# Mutating a nanobody against a DUF3885 protein

The target is a DUF3885 domain-containing protein from Alphaproteobacteria.

Target sequence: MNQFQDLWARFHEGHRPIGYRLRQGGAANWVRFHSLPESKRYAETDEERGIILRRQNALAAELFASDPCWLVQTHWTTPDGVIDVADQNDPFAATRQFNLEPAFAYVDDEDEDDEDPSSWRVHAGVTRWTDRVFDELLADIAEDRAGFTLWMSEATGSVFAPYDGGVDLFLAEAEQVAALKAKYRQWLSSHASGL

Starting nanobody, numbered sequentially: DVQLVESGGGVVQPGGSLRLSCVASGYTVSALVVGWYRQAPGKEREKVAHIVTEDNPHYADSAKGRFTISRDESKNTVYLQMNSLRPEDTAAYYCRAQRKINGKKYWGQGTLVTVSS

Every structure and binding effect described here is predicted by computation, not measured.

## Round 1: R96H

Q: Arg96, in the binder's CDR3, forms salt bridges with the target's Asp113 and Asp116. What does R96H do?

A: Computed binding goes down, and the variant cannot be placed reliably. Histidine is shorter and mostly neutral, so probably pairs poorly with these aspartates.

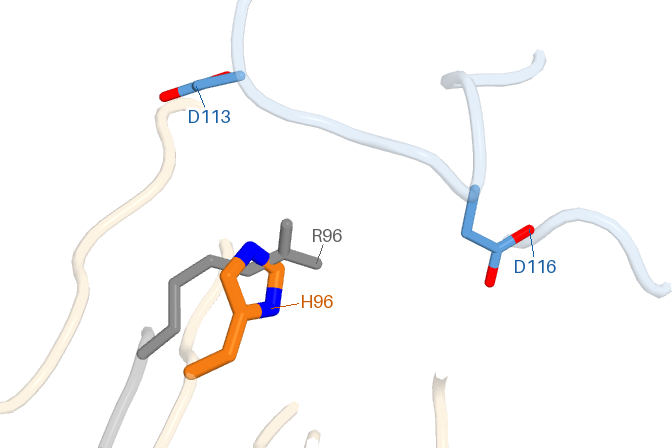
R96H beside Asp113 and Asp116, with the old side chain gray, the new one orange and target residues blue. These views use one predicted model apiece and draw its polar contacts as dashes; the description keeps to bonds found in a majority of the models.

## Round 2: K100Q

Q: CDR3's Lys100 lies against the target's Asp84 in a salt bridge. How does K100Q fare?

A: Computed binding goes down, with no dependable pose. Glutamine can hydrogen-bond but lacks the positive charge that Asp84 likely favors.

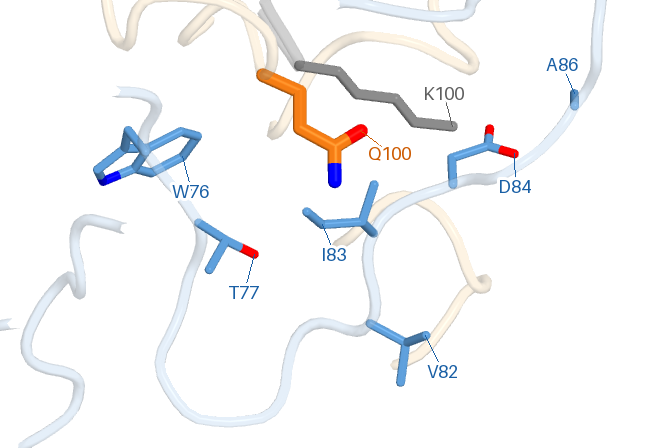
K100Q near the target's Trp76, Asp84 and Ala86.

## Round 3: R96K

Q: What if R96K puts lysine where arginine bridges the target's Asp113 and Asp116?

A: Computed binding goes up sharply, and this variant becomes the parent for further mutations. Lys96 pairs with target Asp114. Its compact charged tip may fit this acidic loop better than arginine's broad one.

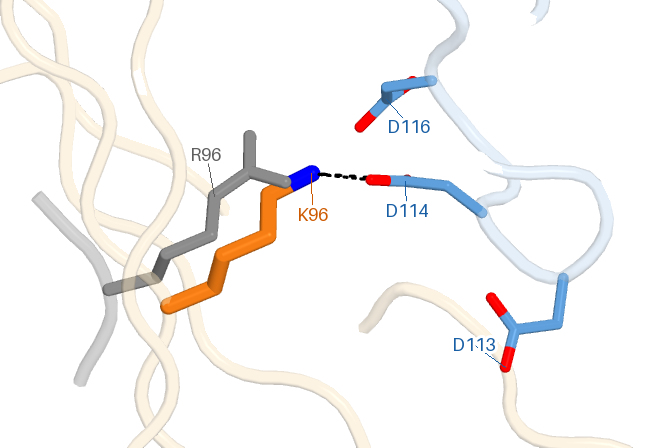
R96K with the target's Asp113, Asp114 and Asp116.

## Round 4: Q98I

Q: Gln98 in CDR3 rests on the target's Trp76. What follows from Q98I?

A: Computed binding goes up, so the parent keeps Q98I. Ile98 touches both Trp76 and target Asp116, and binder Lys105 gains a hydrogen bond to Asp116's backbone, although binder Val33 loses target Thr78 and Pro79. A nonpolar side chain plausibly suits the tryptophan ring.

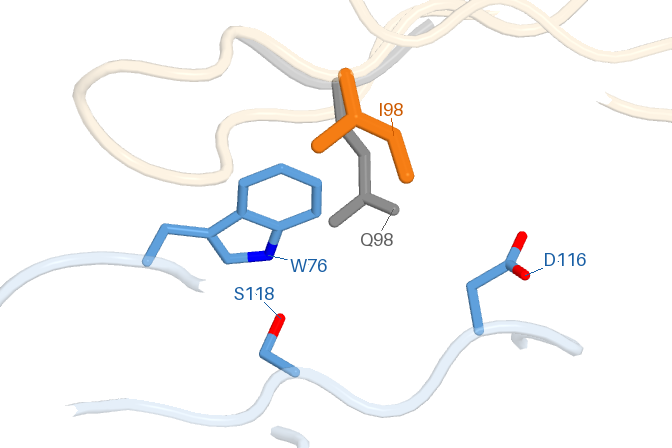
Q98I among the target's Trp76, Asp116 and Ser118.

## Round 5: K96R

Q: The parent's Lys96 now pairs with target Asp116. What happens when K96R restores arginine?

A: Computed binding goes down. Arg96 bridges both Asp113 and Asp116, but binder Tyr37 loses touch with target Glu115. The extra salt bridge does not pay, again suggesting that shape matters alongside charge.

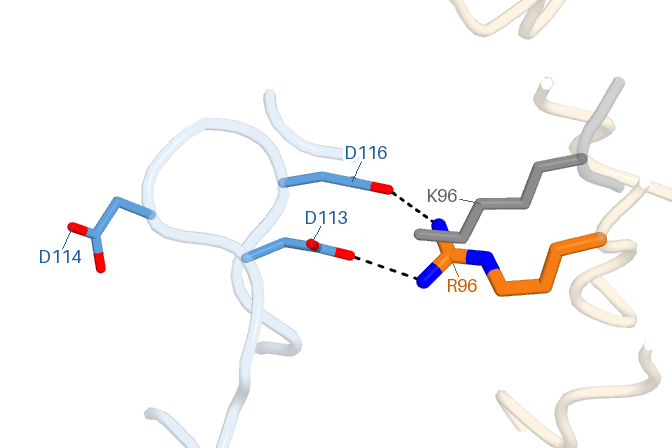
K96R facing the target's Asp113, Asp114 and Asp116.

## Round 6: K96Y+K105H

Q: In CDR3, Lys96 pairs with the target's Asp116 while Lys105 hydrogen-bonds to its backbone. What does K96Y+K105H bring?

A: Computed binding goes down steeply, and the pose becomes uncertain. Removing two positive charges beside an acidic loop is the likely cause, though neither mutation can be blamed individually.

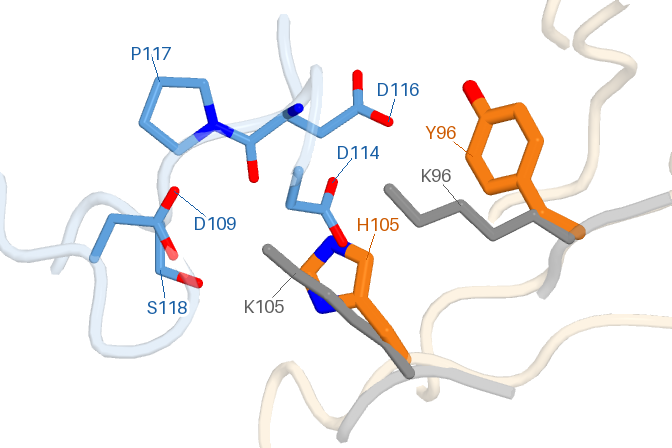
K96Y+K105H laid onto the parent's pose, near target Asp114, Asp116 and Ser118.

## Round 7: S30N

Q: Ser30 in CDR1 touches the target's Asp87, and its backbone hydrogen-bonds to target Asn89. Does S30N change anything?

A: Computed binding stays about level, and the parent keeps serine. Asn30 touches Asp87 and target Ala86, hydrogen-bonding to the latter's backbone, while binder Ile101 loses target Pro91. Gains and losses may cancel.

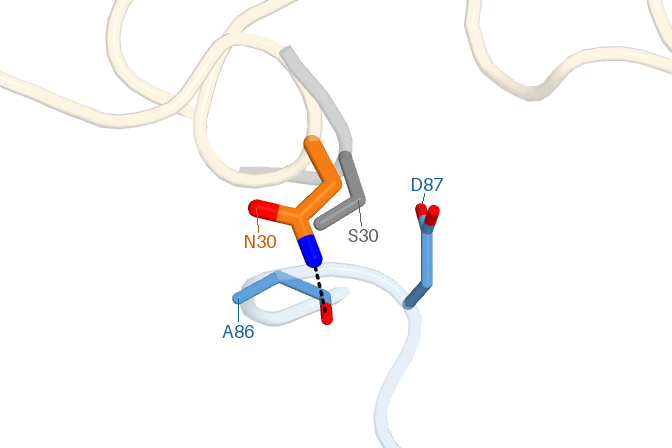
S30N next to the target's Ala86 and Asp87.

## Round 8: T53N+P57I

Q: In CDR2, Thr53 only grazes the target's Asp84, Ala86 and Asp87, and Pro57 makes no lasting contact. What comes of T53N+P57I?

A: Computed binding goes up, and both mutations join the parent. Asn53 hydrogen-bonds to Asp84, which binder Val52 now touches too, although binder Glu54 nears the like-charged Asp87. Ile57 makes no lasting contact either. The hydrogen bond may help, but so might replacing a rigid proline, and the two effects cannot be separated.

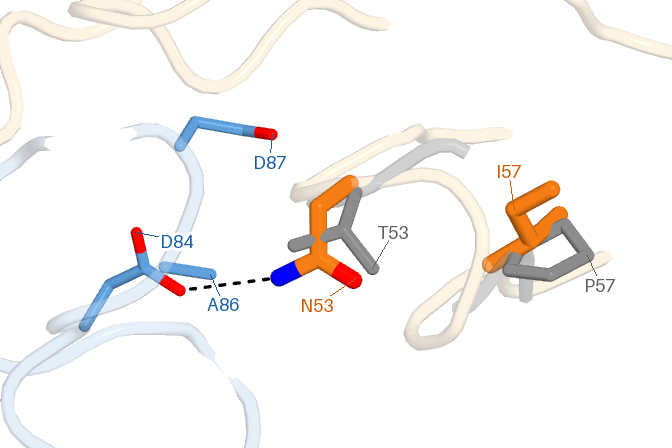
T53N+P57I with the target's Asp84, Ala86 and Asp87.

## Round 9: N56Y+K105Y

Q: CDR2's Asn56 hydrogen-bonds to target Asp80, while binder Lys105 bridges target Asp111 and Asp113 and bonds to Asp116's backbone. How does N56Y+K105Y turn out?

A: Computed binding goes down a long way, leaving no trustworthy pose. Tyrosine cannot replace lysine's salt bridges and may be too bulky at 56, so either mutation could be responsible.

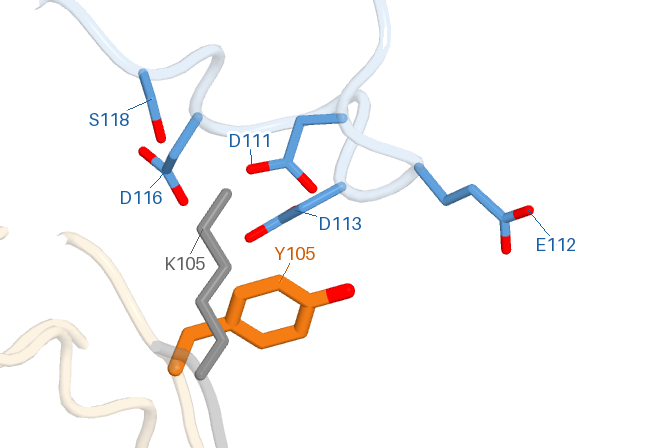
The K105Y mutation near target Asp111, Asp113 and Asp116.

## Round 10: N102R

Q: Asn102 in CDR3 sits against the target's Phe148. What is the effect of N102R?

A: Computed binding goes down. Arg102 keeps Phe148, reaches target Gly147 and forms a salt bridge with target Asp144, while binder Ile101 loses Gly147. The contacts do not clearly explain the drop, though arginine may crowd its neighbor.

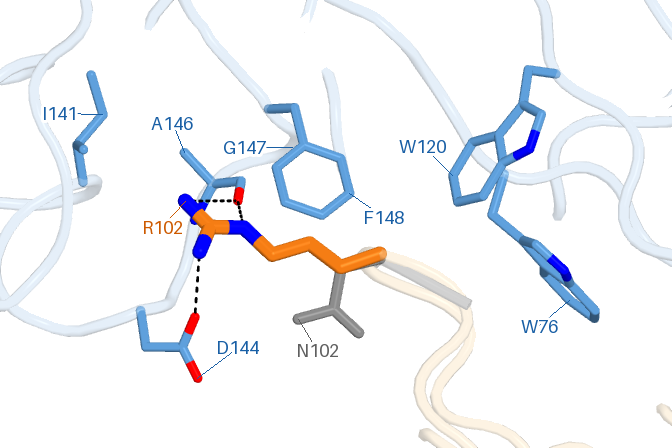
N102R by the target's Asp144, Gly147 and Phe148.

## Round 11: G103T

Q: CDR3's Gly103 just brushes the target's Trp76 and Trp120. What happens with G103T?

A: Computed binding goes down heavily, and the nanobody's position is unclear. The loop may need glycine's backbone freedom, or lack room for a side chain here.

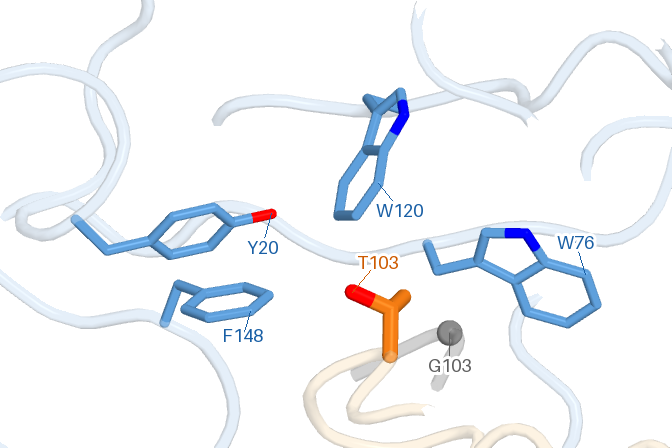
G103T near the target's Trp76, Trp120 and Phe148.

## Round 12: I98H

Q: Binder Ile98 contacts the target's Trp76 and Asp116. Where does I98H lead?

A: Computed binding goes down. His98 retains only Trp76, and binder Lys96 trades target Asp113 for Asp114. Like glutamine, histidine is polar and misses Asp116, so isoleucine probably fills this space better.

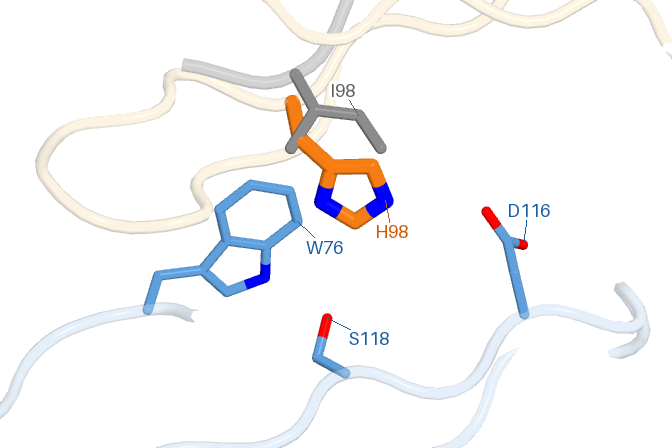
I98H with the target's Trp76, Asp116 and Ser118.

## Round 13: V52N

Q: Val52 in CDR2 nestles against the target's Thr78 and Asp84. How does V52N compare?

A: Computed binding goes down substantially. Asn52 keeps only Thr78, and binder Asn56 loses its hydrogen bond to target Asp80. Valine's nonpolar, branched shape may help seat CDR2.

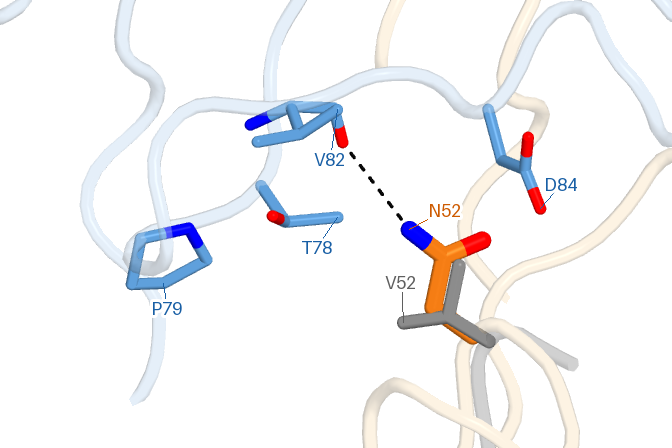
V52N beside the target's Thr78, Pro79 and Asp84.

## Round 14: Y27F

Q: CDR1's Tyr27 has only a glancing contact with target Asp144. What does removing its hydroxyl through Y27F do?

A: Computed binding is essentially unchanged, and the parent retains tyrosine. Phe27 has no persistent target contact, suggesting the hydroxyl contributes little.

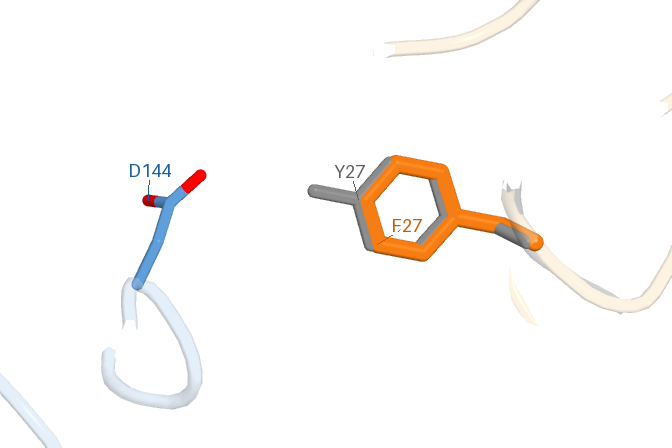
Y27F near the target's Asp144.

## Round 15: G103Y

Q: G103Y puts a ring where the binder's glycine skims target Trp76 and Trp120. What results?

A: Computed binding goes down markedly. Tyr103 contacts the target's Trp76, Ser118, Trp120 and Phe148 and hydrogen-bonds to its Asp114, but the nanobody shifts, and binder Tyr37 loses target Asp116. As with threonine, a side chain here seems to disturb the fit.

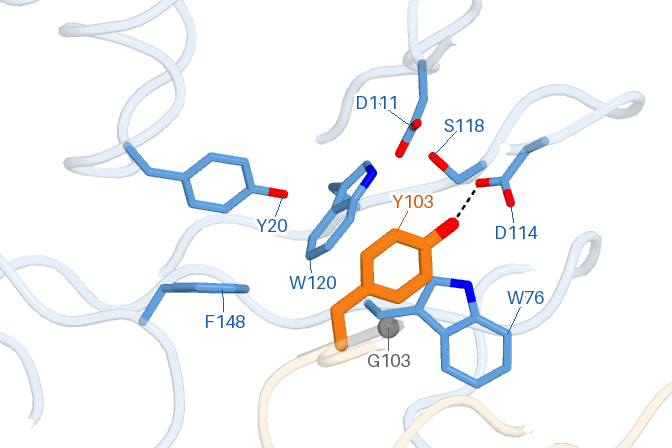
G103Y among the target's Trp76, Asp114, Ser118, Trp120 and Phe148.

## Round 16: R99Y+K100S

Q: In CDR3, Arg99 binds target Asp144 through a salt bridge and a hydrogen bond to its backbone, and Lys100 pairs with target Asp84. What does R99Y+K100S do?

A: Computed binding goes down greatly. Tyr99 keeps the hydrogen bond and Ser100 still touches Asp84, but both salt bridges vanish, as do the hydrogen bonds from binder Asn53 and Asn56 to the target. Lost charge is a likely cause, consistent with K100Q, though Arg99's share is unknown.

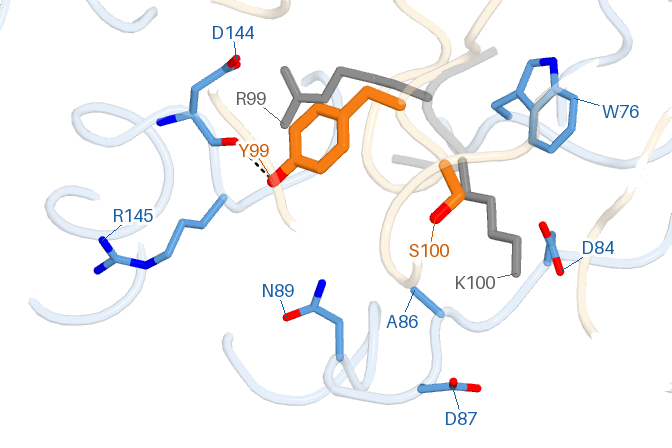
R99Y+K100S with the target's Asp84 and Asp144.

## What this target wants from a binder

The best design is the parent from round 8, carrying T53N+P57I+R96K+Q98I. Its computed binding is far above the starting nanobody's, and its interface is confidently predicted.

Final sequence: DVQLVESGGGVVQPGGSLRLSCVASGYTVSALVVGWYRQAPGKEREKVAHIVNEDNIHYADSAKGRFTISRDESKNTVYLQMNSLRPEDTAAYYCKAIRKINGKKYWGQGTLVTVSS

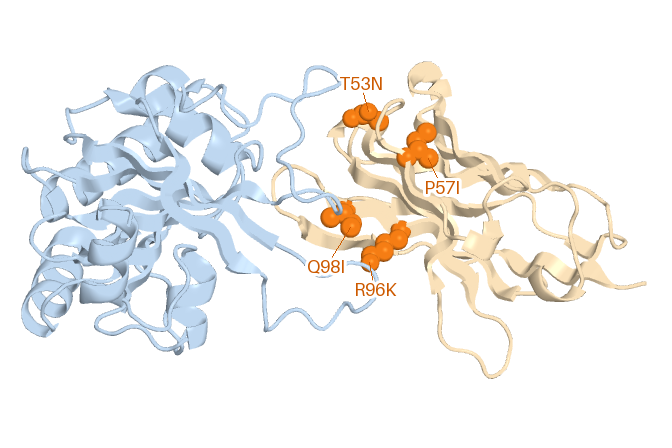
The final complex, with the target pale blue, the binder pale orange and the mutated side chains as orange spheres.

The predictions favor positive charges facing the target's acidic loops. Lysine does best among the residues tried at binder position 96, pairing with target Asp113 and Asp116, and binder Lys100 suits target Asp84. Binder Arg99 and Lys105 meet target Asp144 and Asp111/Asp113 respectively, though both were changed only in double mutants. The binder's framework adds Tyr37, Arg45 and Lys47 against target Glu115 and Asp116.

Elsewhere, the predictions favor branched nonpolar side chains: binder Ile98 on target Trp76, and binder Val52 on target Thr78. They also favor glycine at binder position 103, asparagine over arginine at 102, and Asn53 together with Ile57. Binder positions 27 and 30 tolerate the conservative changes tried.

The modelled results argue against neutralizing CDR3's positive charges, putting polar residues at 52 or 98, or adding a side chain at 103. Extra contacts alone are a poor guide, since several mutations gain them while computed binding goes down.